Interviewer: The target is a 4'-phosphopantetheinyl transferase domain-containing protein from unclassified Candidatus Bathyarchaeota: MGLDTGIKGLGVDLMEIERLKRSVERRGRRLLEKIFTEEEIRYCFSMGEPYQHLAARFCLKEAVLKAFGLGLGRGVTLRDIEVKLNELGKPYVEIHGRLKEKAEKSGVSRIIVSMSHSGEYAIAVAILTG

The starting minibinder is: SLEEKIEKGAEAIVKELAEEFGLENKENREKLYKEFEKEAEKEDEYPPEVIEALRRMAEEVKNKGEVDFSLQ

Here is the predicted structure of the unmutated complex.
Amino acid sequence: MGLDTGIKGLGVDLMEIERLKRSVERRGRRLLEKIFTEEEIRYCFSMGEPYQHLAARFCLKEAVLKAFGLGLGRGVTLRDIEVKLNELGKPYVEIHGRLKEKAEKSGVSRIIVSMSHSGEYAIAVAILTG
Amino acid sequence: SLEEKIEKGAEAIVKELAEEFGLENKENREKLYKEFEKEAEKEDEYPPEVIEALRRMAEEVKNKGEVDFSLQ
Repeated sequence: MGLDTGIKGLGVDLMEIERLKRSVERRGRRLLEKIFTEEEIRYCFSMGEPYQHLAARFCLKEAVLKAFGLGLGRGVTLRDIEVKLNELGKPYVEIHGRLKEKAEKSGVSRIIVSMSHSGEYAIAVAILTG
Repeated sequence: SLEEKIEKGAEAIVKELAEEFGLENKENREKLYKEFEKEAEKEDEYPPEVIEALRRMAEEVKNKGEVDFSLQ
């Protein structure tokens, strides 16, 4: 617990759940596949209300990019950030590709995340430590 | 209202972070509080609702240090 609390970056994102739902309805499954891994899609659609869980994960991926000071492109996609749950149902992320390389070069040893949904909105935070 | 949703969301987020950051420790609370406040100053980089969420998270972190005096 008394781990290194040197914060190297922080990001927050918030989005209206219905906006994601309407975008997917309009643009089809290809949009989901551009944002989410197969495992993320399978898990969220196994839930009774998939879009609140998808929106939370979208917000978390965006928060991670913001924490690194990055936008999309230049070899970074939202699929490079995988959102997983531990045995207690708490979210954690695995990062890949160029994002993983940047984390290593910057001395980031942990990415602490949290996500939630409240009514019509999803919200997430990502904190880089190391 | 949006403000109420942000407050509930921020509360839930900080509650979950409390264990990870050891927010029972004053130094940890102050470090995290300062980072949320610093990020909230970037009004040109975020929509107003995200700024509000950042400010609410800072306030929730600060509130984790309150002690229930009735138990002492």

Designer: Every structure and binding outcome here comes from computation, not measurement.

Interviewer: What does Glu35Tyr+Phe36Trp do in the binder's second helix?

Designer: It ranks far worse than the start, which remains the running best. Glu35 originally touches target Ile7, and Phe36 rests on target Leu10 and Val125. The bigger side chains may crowd this patch, but the variant cannot be placed reliably.

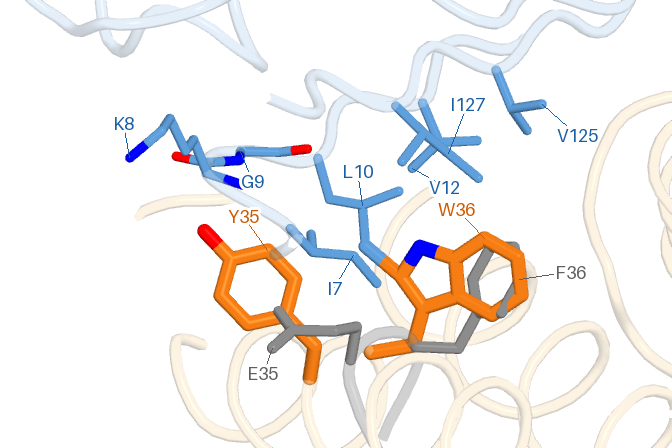
Glu35Tyr+Phe36Trp near target Ile7, Leu10 and Val125, with old side chains gray, new ones orange and target residues blue. Here and below, any dashes link polar atoms that lie close in one sampled model; some don't hold up in repeat predictions, and the text doesn't count them.

Interviewer: And Glu16Ser+Glu35Met?

Designer: Computed binding goes down. In helix 1, serine keeps the hydrogen bond to target Ser114 but loses the packing. Met35 reaches beyond target Ile7 to Gly9 and Leu10, while binder Glu49 leaves target Leu14. The losses may outweigh the gains.

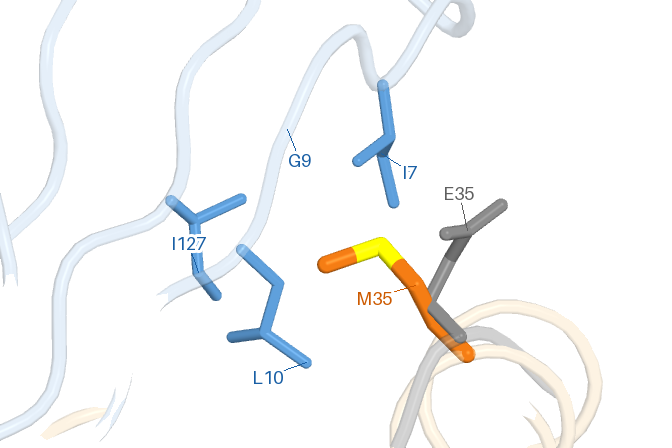
Glu35Met beside target Ile7, Gly9 and Leu10.

Interviewer: What about Tyr46Trp+Met57Glu?

Designer: It is predicted to be strongly deleterious, with no dependable pose. The binder's loop residue Tyr46 normally lies against target Lys66, and Met57, in helix 3, covers target Val12 and Ile123. Burying a charge there is probably costly.

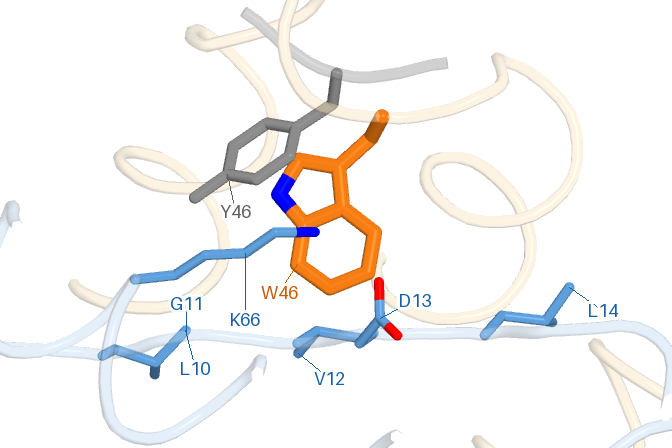
Tyr46Trp overlaid on the earlier pose, near target Val12 and Lys66.

Interviewer: How does Leu17Ser+Phe21Ile fare in helix 1?

Designer: It scores far below the running best, and its placement is uncertain. Leu17 meets target Val125 and Ile127, while Phe21 spans target Ile7, Ile112, Ile127 and Thr129. Shrinking both likely leaves this largely hydrophobic surface poorly covered.

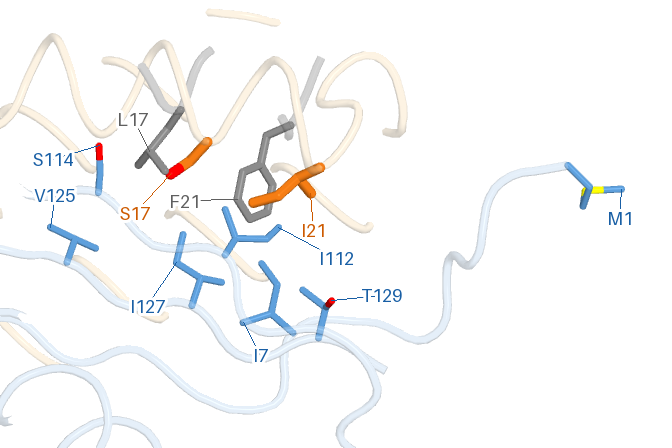
Leu17Ser+Phe21Ile facing target Ile112, Val125 and Ile127.

Interviewer: And Glu19Arg+Gly22Ser?

Designer: Predicted affinity decreases. Glu19's salt bridge to target Lys90 disappears, and neither Arg19 nor the loop's Ser22 makes a lasting contact.

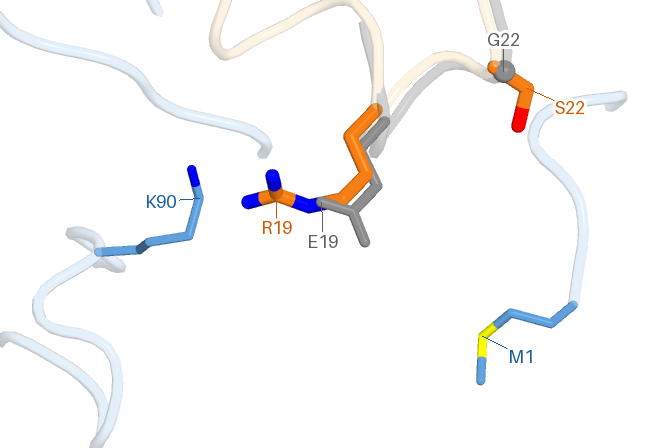
Glu19Arg+Gly22Ser with target Met1 and Lys90.

Interviewer: What happens with Leu17Phe+Glu49Gln?

Designer: It ranks worse. Phe17 keeps leucine's partners and adds target Ile112, Val113 and Ser114, but Gln49 in helix 3 only grazes target Leu14, where glutamate packs. Touching more residues need not mean fitting better.

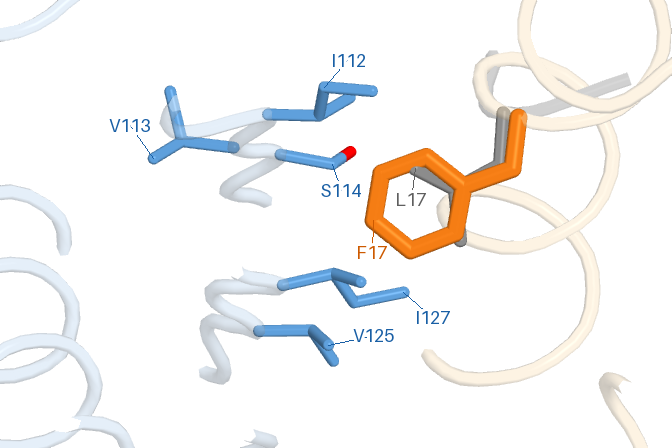
Leu17Phe against target Ile112, Ser114, Val125 and Ile127.

Interviewer: What about Glu19Met+Glu20Met?

Designer: Computed binding goes down sharply. These glutamates' salt bridges to target Lys90 and Arg110 vanish. Met20 still touches target Ile112 and has a backbone hydrogen bond with Arg110, and binder Glu16 picks up target Lys90, but that apparently cannot compensate.

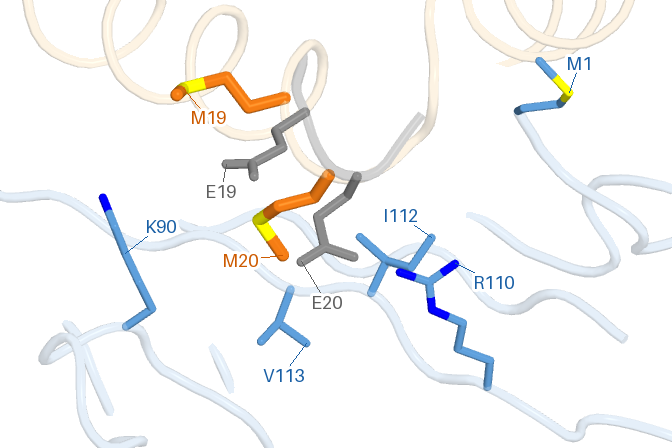
Glu19Met+Glu20Met near target Lys90, Arg110 and Ile112.

Interviewer: And Phe36Gln+Leu54Phe?

Designer: It ranks far worse, without a trustworthy pose. Glutamine removes the ring lying on target Leu10 and Val125, while phenylalanine adds bulk where Leu54 meets target Val12. Either could spoil the fit.

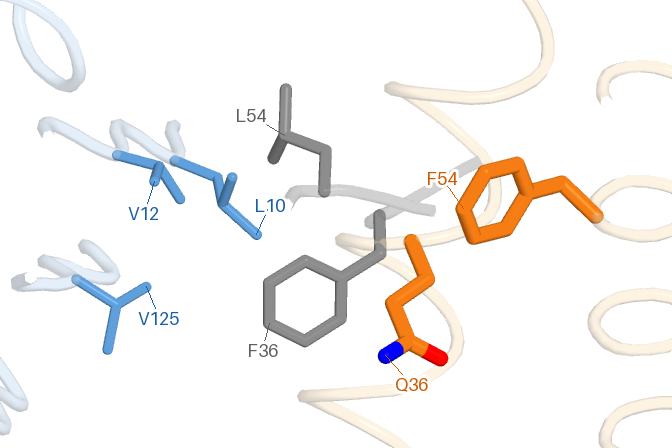
Phe36Gln+Leu54Phe overlaid on the earlier pose, with target Leu10, Val12 and Val125.

Interviewer: How does Glu19Arg+Glu39Met do?

Designer: Predicted affinity decreases steeply. The variant gives up the glutamate paired with target Lys90 and the one resting on target Leu10. Its docking is too uncertain to show why the drop is so large.

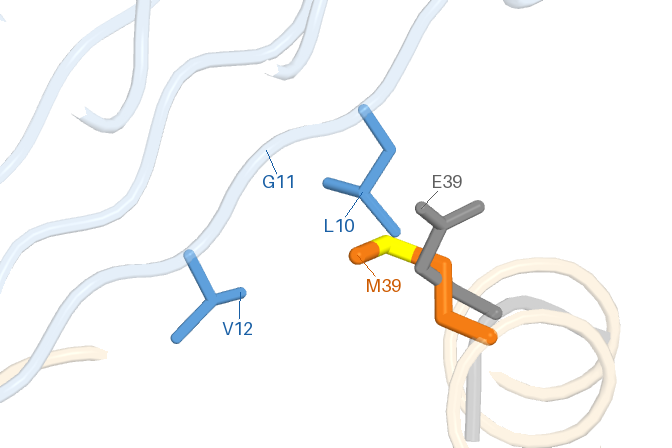
Glu39Met beside target Leu10, Gly11 and Val12.

Interviewer: What of Leu17Val+Leu32Arg?

Designer: It scores far below the running best and finds no convincing position. Valine may fall short of target Val125 and Ile127, while arginine brings charge to where Leu32 brushes the hydrophobic target residues Ile7 and Ile127.

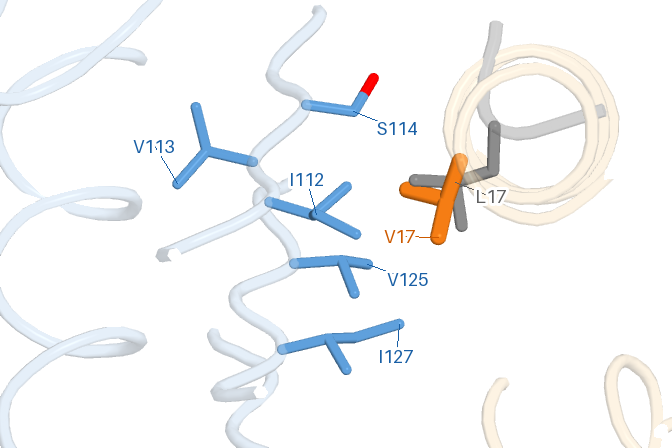
Leu17Val facing target Val125 and Ile127.

Interviewer: And Ile13Phe+Glu49Tyr?

Designer: The pair is predicted to be strongly deleterious. Ile13 sits on the target's strands at Ser114, Ile123, Ala124 and Val125, and Glu49 on target Leu14. Aromatic rings may not fit, though no reliable pose confirms this.

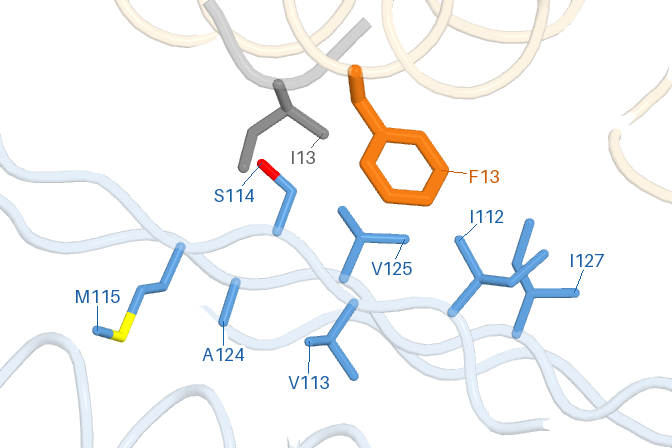
Ile13Phe near target Ser114, Ala124 and Val125.

Interviewer: What happens with Glu19Lys+Glu45Ile?

Designer: Predicted affinity increases greatly, making this the running best. Neither Lys19 nor the loop's Ile45 holds a target contact. Binder Glu20 takes over the salt bridge to target Lys90, while binder Lys5 leaves target Gly119 and binder Glu16 loses its hydrogen bond to target Ser114. These shifts don't explain so large a gain. The earlier variants replacing Glu19 all rank worse, and neither mutation here can be credited alone.

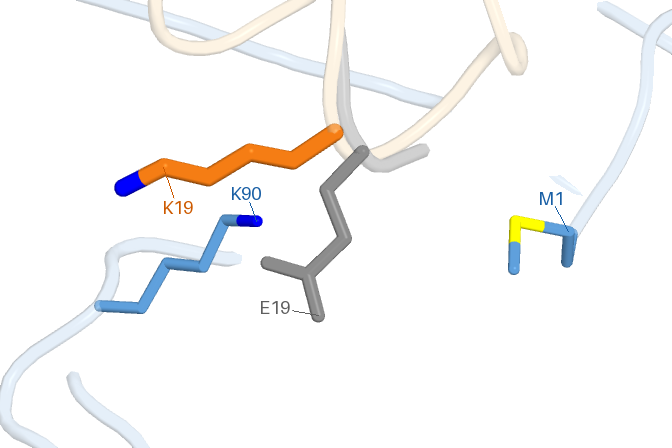
Glu19Lys with target Met1 and Lys90.

Interviewer: On that background, what does Asn28Ile+Leu54Ser do?

Designer: Computed binding goes down markedly, and the pose becomes unreliable. Asn28 has no stable target partner at this stage, so losing Leu54's hydrophobic contact with target Val12 is a plausible cause.

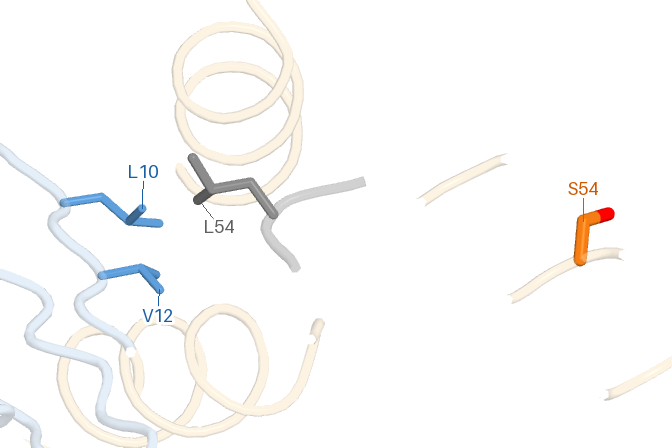
Leu54Ser overlaid on the earlier pose, near target Leu10 and Val12.

Interviewer: And Glu35Ala+Val50Glu?

Designer: It is predicted to be beneficial, and both mutations join the running best. Ala35 still touches target Ile7. Glu50 trades valine's contact with target Val12 for a salt bridge to target Lys66 and a hydrogen bond to the target's Leu14 backbone, while binder Tyr46 now covers Val12. These gains may outweigh Glu50 lying against the target's similarly charged Asp13, though Ala35 could also contribute.

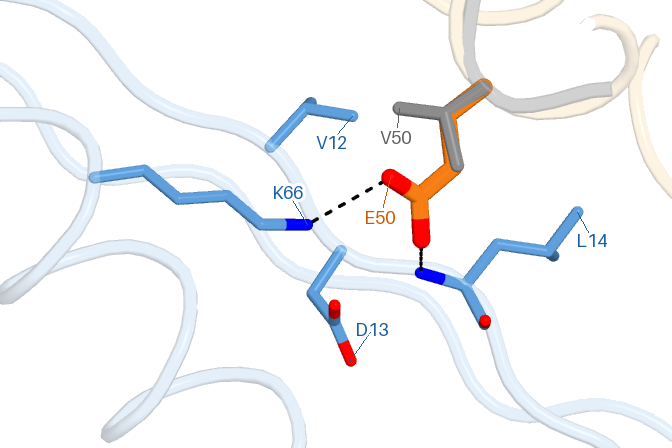
Val50Glu among target Val12, Asp13, Leu14 and Lys66.

Interviewer: What about Lys31Glu+Glu60Ile?

Designer: It is predicted to be neutral and is not kept. In helix 2, Lys31 only skims target Leu3, Asp4 and Ile7, whereas Glu31 lies against Ile7 and hydrogen bonds to its backbone. Position 60 stays out of contact. Binder Leu17 shifts from target Val125 to Ser114, and binder Met57 reaches Val125.

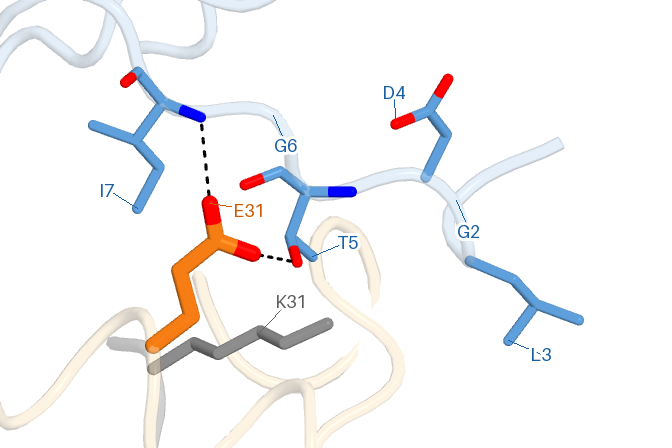
Lys31Glu near target Leu3, Asp4 and Ile7.

Interviewer: And Lys31Glu+Lys38Glu?

Designer: It ranks about level, so the running best stands. Glu31 makes the same contacts with target Ile7, and position 38 has no regular partner with either charge.

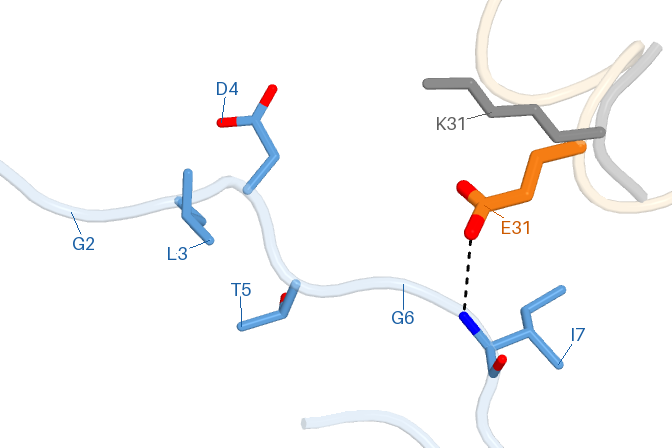
Lys31Glu beside target residues Gly2 through Ile7.

Interviewer: How about Glu16Lys+Lys31Glu?

Designer: Computed binding is essentially unchanged, and neither mutation carries forward. Glu16 by now only brushes target Lys90 and Ser114, whereas Lys16 hydrogen bonds to the target's Met115 backbone. Glu31 again engages target Ile7. Such bonds may merely repay the cost of displacing water.

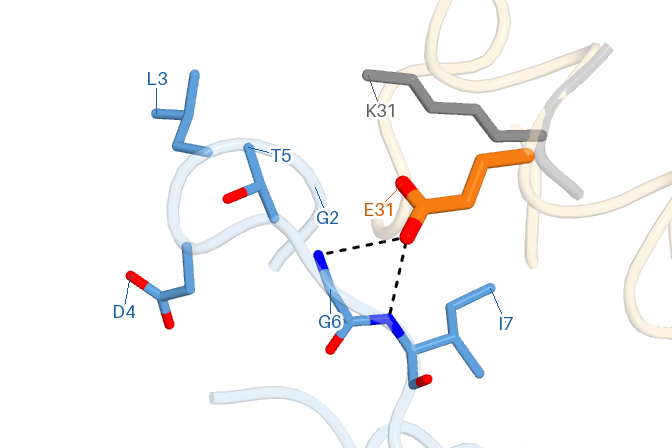
Lys31Glu with target Asp4, Gly6 and Ile7.

Interviewer: What does Leu17Glu+Asn28Asp do?

Designer: It scores far below the running best. Glu17 leaves target Val125 and Ile127 for a salt bridge with target Lys90 and a hydrogen bond to Ser114. Asp28 loses the contact Asn28 now has with target Leu3, and binder Ile13 and Glu20 slip off target Met115 and Ile112, respectively. The polar bonds seem a poor exchange for that packing.

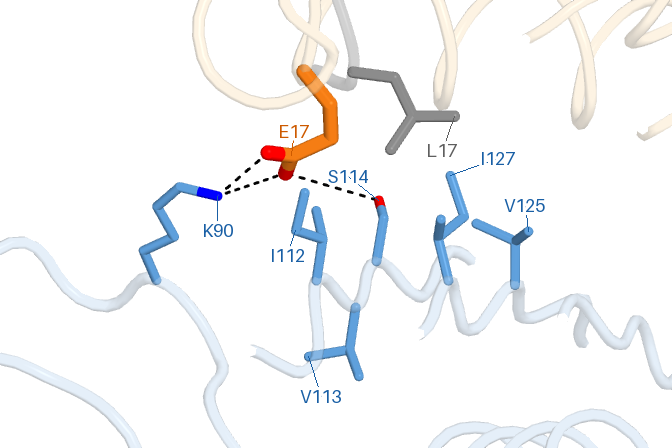
Leu17Glu among target Lys90, Ser114, Val125 and Ile127.

Interviewer: Which design is best overall?

Designer: The one carrying Glu19Lys+Glu35Ala+Glu45Ile+Val50Glu, which ranks far better than the start and has a confidently predicted interface: SLEEKIEKGAEAIVKELAKEFGLENKENREKLYKAFEKEAEKEDIYPPEEIEALRRMAEEVKNKGEVDFSLQ

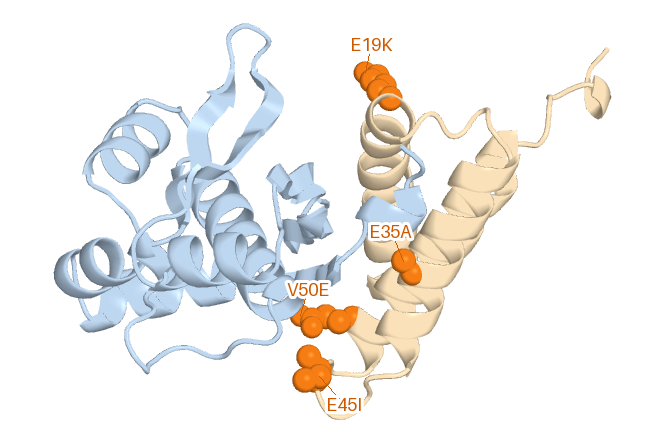
The final complex, with the target pale blue, the binder pale orange and the mutated side chains as orange spheres.

Interviewer: What does this target want from a binder?

Designer: The predictions favor hydrophobic cover for its strands. Binder Ile13, Leu17 and Phe21 lie over target Ile112, Ile123, Val125 and Ile127, while binder Phe36, Leu54 and Met57 extend the cover to target Leu10 and Val12. Around them, the favored design pairs opposite charges: binder Glu20 with target Lys90 and Arg110, binder Glu50 with target Lys66, and binder Lys5 with target Glu120. Alanine suffices at binder position 35, and extra hydrogen bonds from positions 16 and 31 bring no clear predicted gain.

Because the mutations come in pairs, lessons about single positions remain inferences. Still, the predictions favor keeping Glu20 acidic and avoiding smaller, polar or bulkier aromatic replacements in the hydrophobic center.